# Mutating a minibinder against an Actinomycetes DUF3263 domain-containing protein

Target sequence: MTDLTDRERAILDFEAAWWQQRGAKEDAIRAQFDLSPIRYTQILNRLLDRPEAIAYSPAVVNRLRRISRKAP

Starting binder: SGLVAELEAALEAAGGNKEAALAILRVIIEGTDDPKLRRNAEEAYRRVDAGPSFDDSDDRQWLYSLIDFVLQRPDERDRLLREITEAIRAALAQ

Co-folded model of the target and the binder:
Amino acid sequence: MTDLTDRERAILDFEAAWWQQRGAKEDAIRAQFDLSPIRYTQILNRLLDRPEAIAYSPAVVNRLRRISRKAP
Amino acid sequence: SGLVAELEAALEAAGGNKEAALAILRVIIEGTDDPKLRRNAEEAYRRVDAGPSFDDSDDRQWLYSLIDFVLQRPDERDRLLREITEAIRAALAQ
């Protein structure tokens, strides 16, 4: 089991905030992480599969899994 | 610049434009050979089409996750990225 990086923890903490408007969240992603929304989403989706992320922030990970993995 | 960079620029220009979101989803629905991706894109299309706007951060995250799914499919990735970018630009030109 590999510890989360500082950036991975920061992403989970960032997602703990409630973001309703896309513009505010996407501007904050660029400012805070220097990532496009697509690259951020790639990182986030890989992070959501890791047990270390669940252990760090279980409520955030469970919520994000519902959003990012909407399948029929 | 690369296909991903072109897509990123087009997505930034589109912002919360509902017609652009529907155009992206239509390209995925019509162009993918993956039945799971197609079904997910069809559900997203129905939700975006029925909703009042496309400015909900959860809906945006769902769309970006479908694009990430496209990025993971090497057989159709480059073709779909080009078609998505073109569809966004056409929608914004209207």

All structures and effects described here are model predictions, and none has been tested by experiment.

## Mutant 1: N40→D + R60→P

Under N40→D + R60→P, the predicted interface became far weaker than the starting design's. Binder N40 had rested against target K70, A71 and P72, while binder R60 formed a salt bridge with target E26. The mutant could not be placed reliably. Proline may have disrupted the binder's fourth helix, but neither mutation was tried alone.

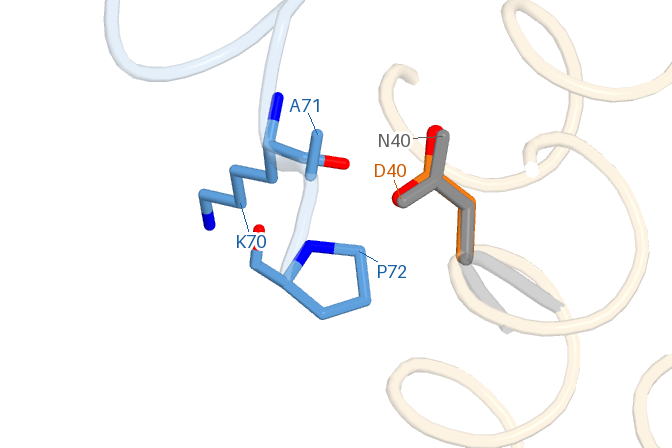
N40→D laid onto the earlier pose near target K70, A71 and P72, with the old side chain gray, the new one orange and target residues blue. Each close-up shows one of several predicted models, with close polar atoms joined by dashes; the text counts only contacts that most of the models share.

## Mutant 2: Q61→D + W62→Q

With Q61→D + W62→Q in place, the binder greatly underperformed the running best, still the starting design, and had no dependable modelled pose. In helix 4, binder Q61 had touched target I67 and hydrogen-bonded to S68, and binder W62 had lain against target K70. Both replacements offered less nonpolar surface, a possible cause.

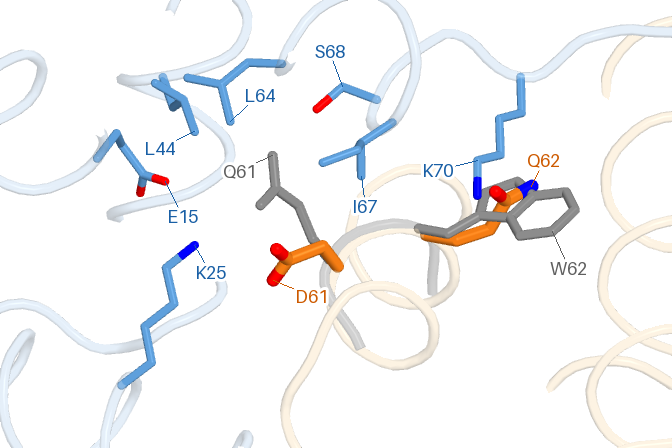
Q61→D + W62→Q laid onto the earlier pose near target I67, S68 and K70.

## Mutant 3: E8→D + R60→K

Swapped into the running best, E8→D + R60→K severely impaired predicted binding, leaving the pose uncertain. Binder E8, in helix 1, had hydrogen-bonded to target S36 and paired with R39. Both mutations preserved charge, which suggested that reach or geometry also mattered at one or both positions.

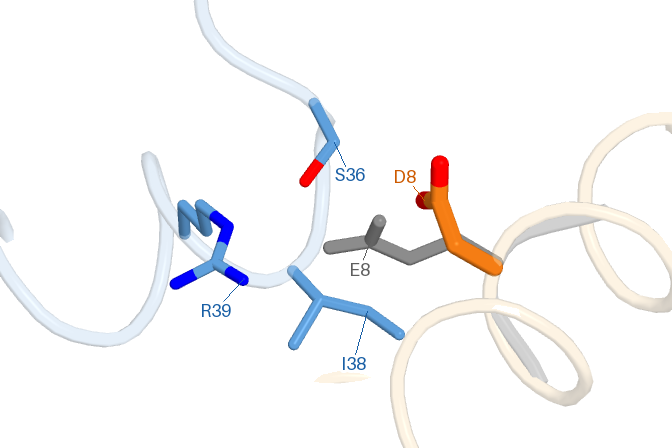
E8→D laid onto the earlier pose near target S36, I38 and R39.

## Mutant 4: D56→Y + S65→H

When D56→Y + S65→H was introduced, predicted binding weakened sharply, and no reliable complex emerged. Binder loop residue D56 had only grazed target Q20, while S65, in helix 4, sat against target S68. Either new ring might have been too bulky.

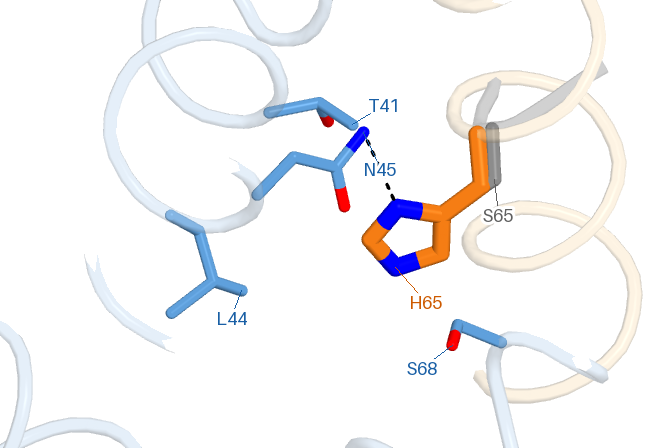
S65→H with target T41, L44, N45 and S68.

## Mutant 5: G16→D + Q61→E

In the model, G16→D + Q61→E appeared to compromise binding badly, with no trustworthy pose. Binder loop residue G16 had brushed target R22. Losing glycine's flexibility could have hurt, as could putting a charge at binder position 61, beside the target's nonpolar I67.

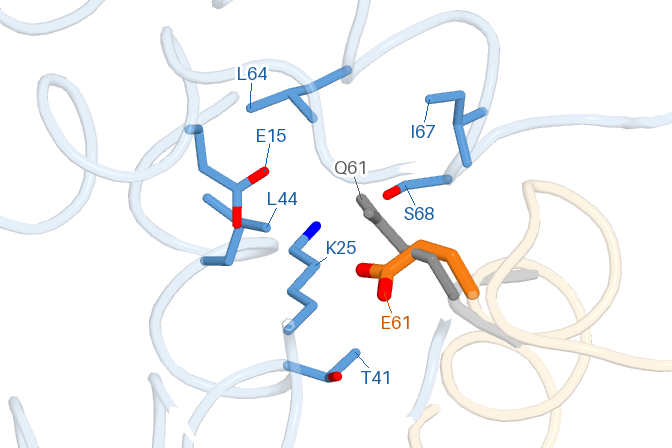
Q61→E laid onto the earlier pose near target L64, I67 and S68.

## Mutant 6: R60→W + W62→A

Under R60→W + W62→A, the predicted interface was about as strong as before, and the running best stood. Binder W60 stayed against target R22, giving up the salt bridge to E26 but removing a close pairing of positive charges. Binder A62 lost the contact with target K70, while the backbones of binder L11 and G15 gained hydrogen bonds to target R22. Gains and losses may have cancelled; evidently neither original side chain was indispensable.

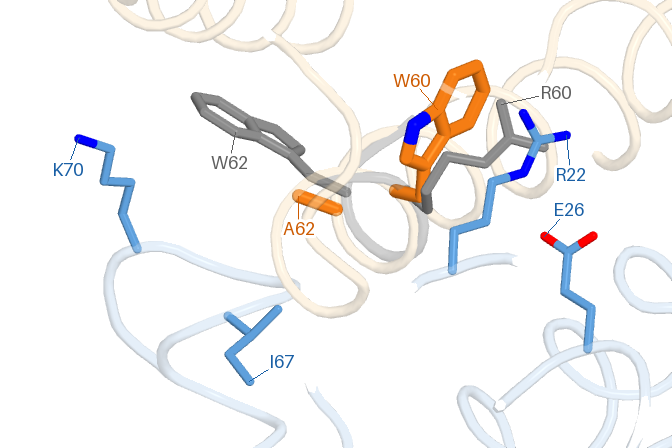
R60→W + W62→A with target R22, E26, I67 and K70.

## Mutant 7: G15→D + Q61→N

With G15→D + Q61→N in place, the binder fell far below the running best and could not be modelled convincingly on the target. Binder G15 had lain in a loop at the edge of target R22. Aspartate may have strained that loop, or the shorter asparagine may have missed target I67 and S68.

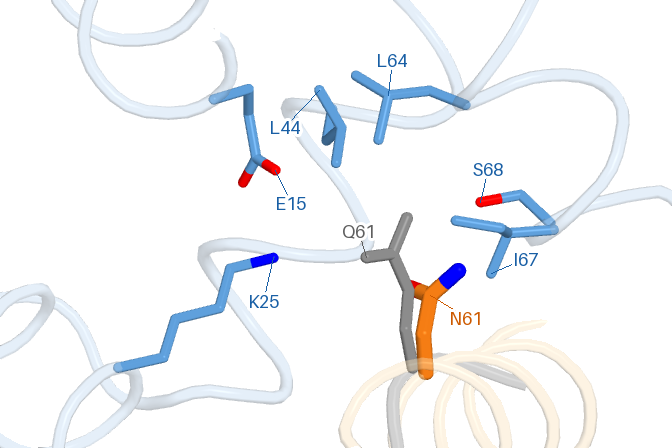
Q61→N laid onto the earlier pose near target L64, I67 and S68.

## Mutant 8: D33→S + S65→T

Swapped into the running best, D33→S + S65→T boosted predicted binding, and both mutations were carried forward. Binder loop position 33 had no persistent target contact before or after, and binder T65 rested against target S68 as serine had. Threonine added a methyl group while keeping the hydroxyl, but the contacts did not explain the gain or show which mutation supplied it.

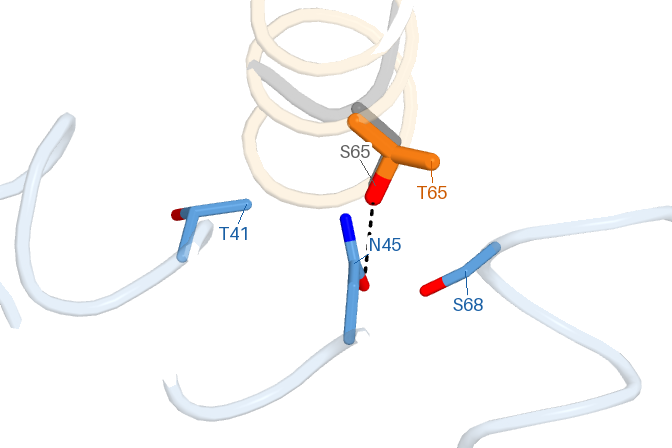
S65→T with target T41, N45 and S68.

## Mutant 9: W62→Y + T65→H

When W62→Y + T65→H was introduced, predicted binding weakened. Binder Y62 settled against target I67, S68 and R69, a stretch that tryptophan had only skimmed in the running best. Binder H65 kept the contact with target S68 and hydrogen-bonded to N45. These added contacts did not account for the decline.

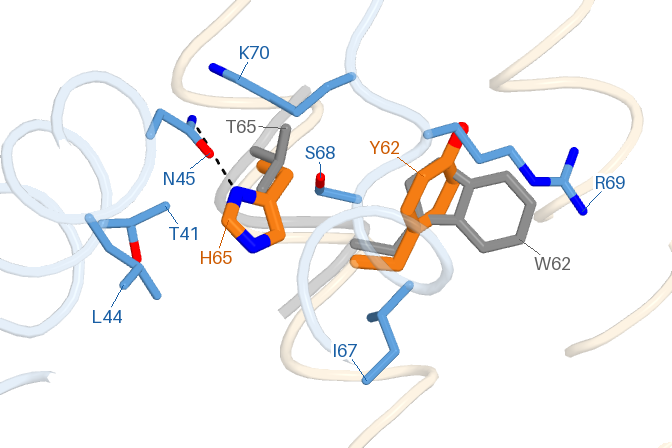
W62→Y + T65→H with target N45, I67, S68 and R69.

## Mutant 10: Q61→Y

In the model, Q61→Y appeared to boost binding, and this mutant became the running best. Glutamine had leaned on target I67. Tyrosine reached across target T41, L44, N45, L64, I67 and S68 and hydrogen-bonded to N45, while binder D68 switched its hydrogen bond from target N45 to Q42.

Here the gain belonged to a single mutation. The ring probably covered a largely nonpolar patch between two target helices while its hydroxyl found a polar partner. Aspartate, glutamate and asparagine, tried here in earlier pairs, offered no comparable surface.

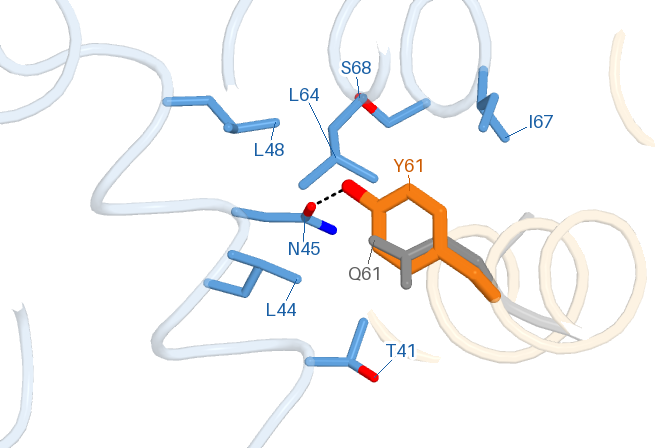
Q61→Y with target T41, L44, N45, L64, I67 and S68.

## Mutant 11: E8→H + D58→P

Under E8→H + D58→P, the predicted interface became far weaker. Binder H8 lost the hydrogen bond to target S36 and met I38 instead. At the start of helix 4, binder P58 gave up aspartate's salt bridge to target R63 and its contact with I67. The pose shifted, and binder L7 and L11 left target I38, suggesting that the lost polar contacts had helped align the binder.

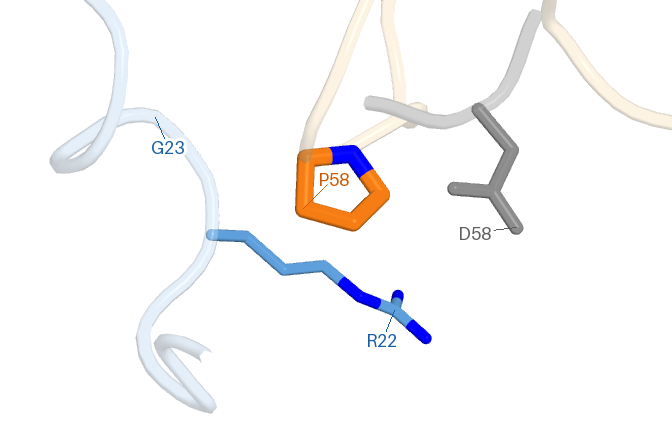
D58→P near target R22 and G23, with the old binder laid onto the new pose.

## Mutant 12: L71→V + Q72→I

With L71→V + Q72→I in place, the binder greatly underperformed the running best, and its modelled placement was unreliable. Binder L71 had only lightly touched target I38 and Q42, and binder Q72 target R46. Such marginal contacts explained little, although adjacent β-branched residues may have destabilized helix 4.

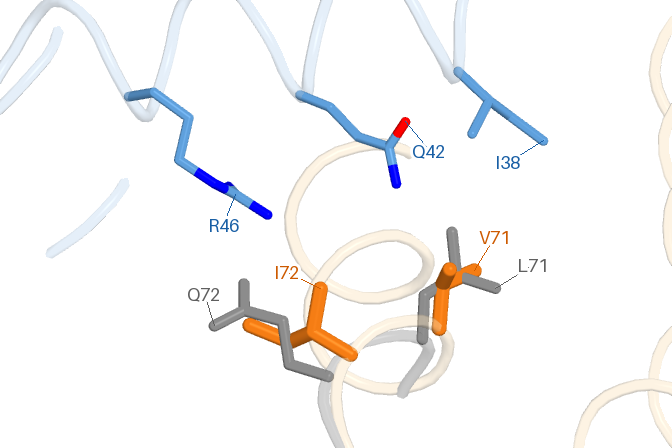
L71→V + Q72→I laid onto the earlier pose near target I38, Q42 and R46.

## Mutant 13: T65→Q

Swapped into the running best, T65→Q severely impaired predicted binding. In the running best, binder T65 hydrogen-bonded to target N45 and touched S68. Glutamine did both and also pressed against N45, but binder Y61 lost its packing against those same target residues, and binder L7 left target I38. The longer side chain apparently competed with the tyrosine one helical turn away.

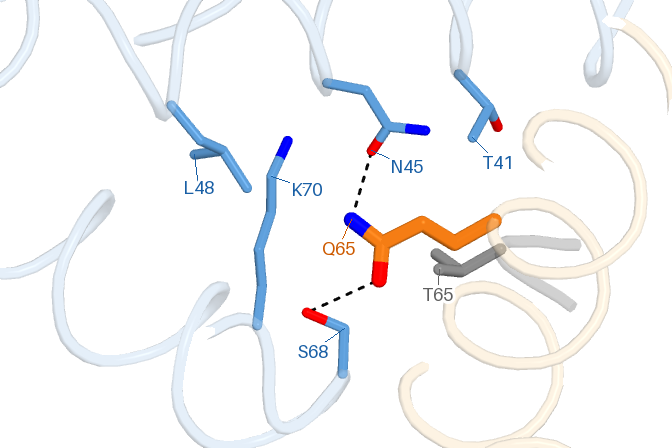
T65→Q with target T41, N45, L48 and S68.

## Mutant 14: E12→Q + D68→P

When E12→Q + D68→P was introduced, predicted binding weakened drastically, and no credible pose remained. Binder E12 had lain against target R30, and binder D68 had hydrogen-bonded to target Q42 and formed a salt bridge with R46. The pair removed negative charges near these arginines and put proline inside helix 4; either could have been responsible.

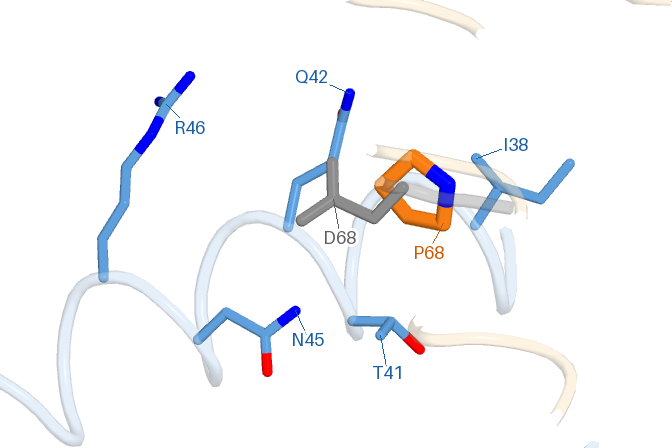
D68→P with target Q42, N45 and R46.

## Mutant 15: E43→R + S57→D

In the model, E43→R + S57→D appeared to improve binding, and both mutations joined the running best. In helix 3, binder E43 had made no lasting target contact, and arginine only brushed target K70. At the start of helix 4, binder D57 exchanged serine's hydrogen bond to the target W19 backbone for one to W18, and settled against K25. A carboxylate plausibly suited the neighboring lysine, although its contribution was not isolated.

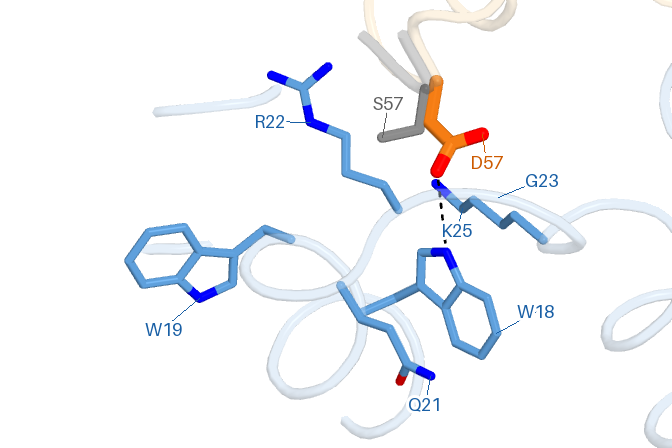
S57→D with target W18, W19 and K25.

## Mutant 16: L7→E + L11→N

Under L7→E + L11→N, the predicted interface became much weaker. Both binder leucines, in helix 1, had rested on target I38. Binder E7 still touched it, and binder N11 hydrogen-bonded to its backbone and met target P37. However, the pose moved, breaking the hydrogen bonds from binder E8 to target S36 and binder D57 to target W18. Polar side chains were probably poor cover for an isoleucine.

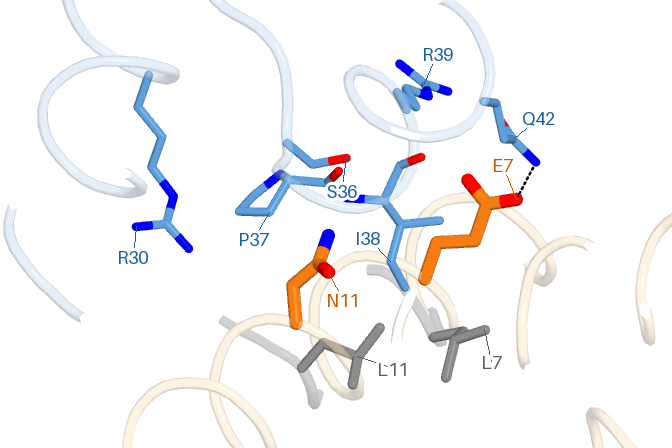
L7→E + L11→N near target S36, P37 and I38, with the old binder laid onto the new pose.

## Mutant 17: E8→Y + D56→G

With E8→Y + D56→G in place, the modelled binder fell well below the running best. Binder Y8 traded target S36 for contacts with I38 and R39 and a hydrogen bond to Q42. Binder G56 lost the salt bridge that aspartate now made with target R22. Binder D57 and D58 also lost their bonds to target W18 and R63, suggesting that this whole acidic segment had loosened.

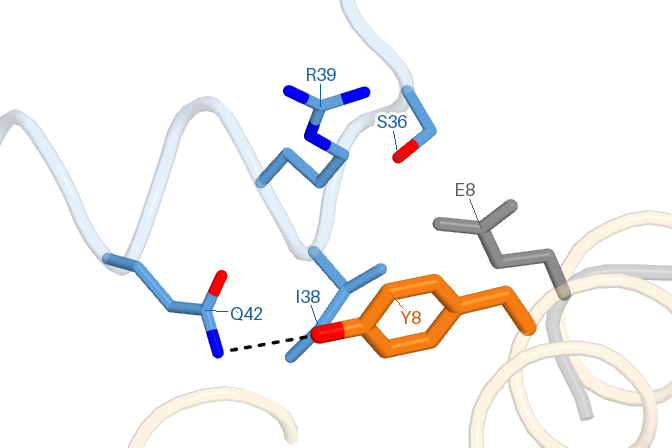
E8→Y with target S36, I38, R39 and Q42.

## Mutant 18: T65→F

Swapped into the running best, T65→F impaired predicted binding. Phenylalanine spread over target T41, L44, N45, L48 and S68 but could not keep threonine's hydrogen bond to N45, and binder Y61 lost its packing against that residue. As with glutamine, a larger side chain seemed to intrude on the tyrosine's site, although size alone did not explain why phenylalanine cost less.

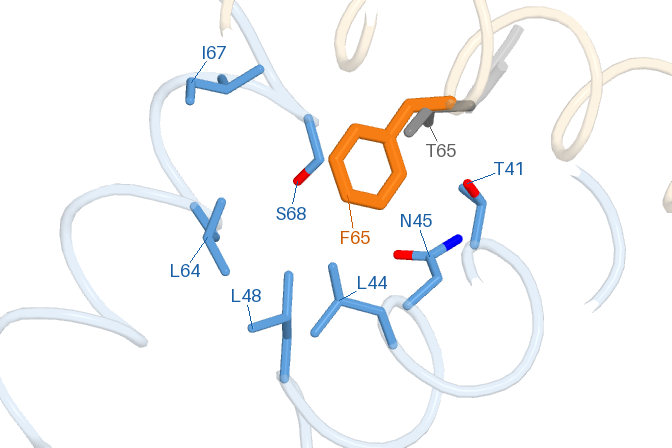
T65→F with target T41, L44, N45, L48 and S68.

## Mutant 19: E8→L + R43→Q

When E8→L + R43→Q was introduced, predicted binding weakened greatly, and the pose became indeterminate. The leucine side chain could not reproduce binder E8's hydrogen bond to target S36, whereas binder R43 had scarcely met target K70. Position 8 was the likelier cause, since every replacement there accompanied a large loss, though always alongside another mutation.

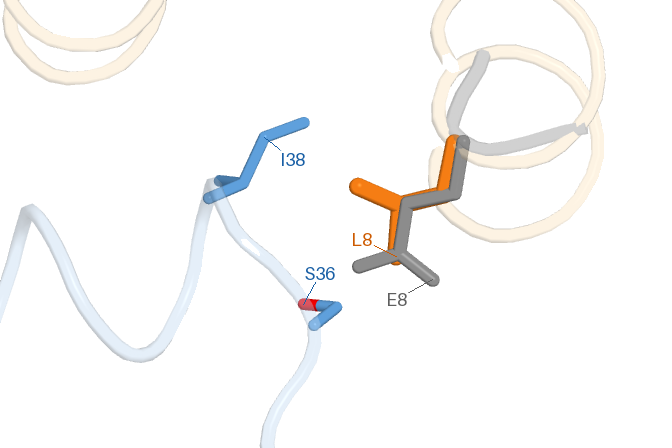
E8→L laid onto the earlier pose near target S36 and I38.

## The final design and the target's preferences

The best design was mutant 15, carrying D33→S + E43→R + S57→D + Q61→Y + S65→T. Its interface was modelled with confidence, and it was predicted to bind far better than the starting design.

Final binder: SGLVAELEAALEAAGGNKEAALAILRVIIEGTSDPKLRRNAERAYRRVDAGPSFDDDDDRYWLYTLIDFVLQRPDERDRLLREITEAIRAALAQ

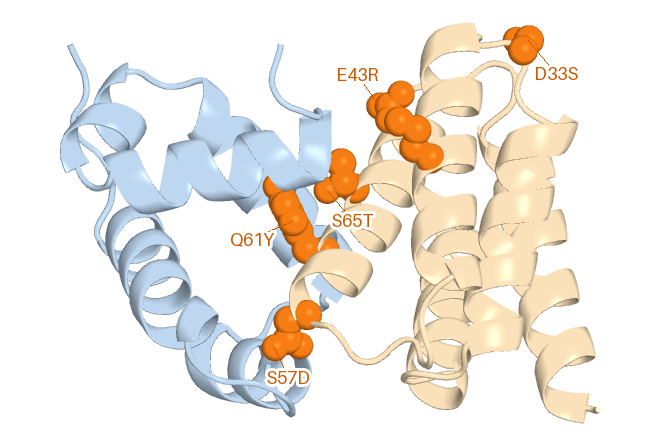
The final complex, with the target pale blue, the binder pale orange and the side chains that differ from the start as orange spheres.

The predictions favored an interface centered on binder helix 4. Position 61 did best with tyrosine, covering the patch around target L44, L64 and I67 and hydrogen-bonding to N45. Beside it, position 65 suited a small hydroxyl-bearing residue, with threonine preferred over glutamine or phenylalanine. Binder Y64, never varied, lay against target P37 and T41 and hydrogen-bonded to E26.

Around this center, paired mutations pointed more tentatively to nonpolar residues at binder positions 7 and 11 for target I38, and to glutamate at position 8 for target S36. The predictions also favored aspartates at binder positions 56, 57, 58 and 68, facing target R22, W18 and K25, R63, and Q42, respectively. Binder positions 60 and 62 tolerated at least one joint replacement.

The changes to avoid, on the same computed evidence, were proline in helix 4, polar replacements for the leucines on target I38, and bulky neighbors that gained contacts at the expense of binder Y61.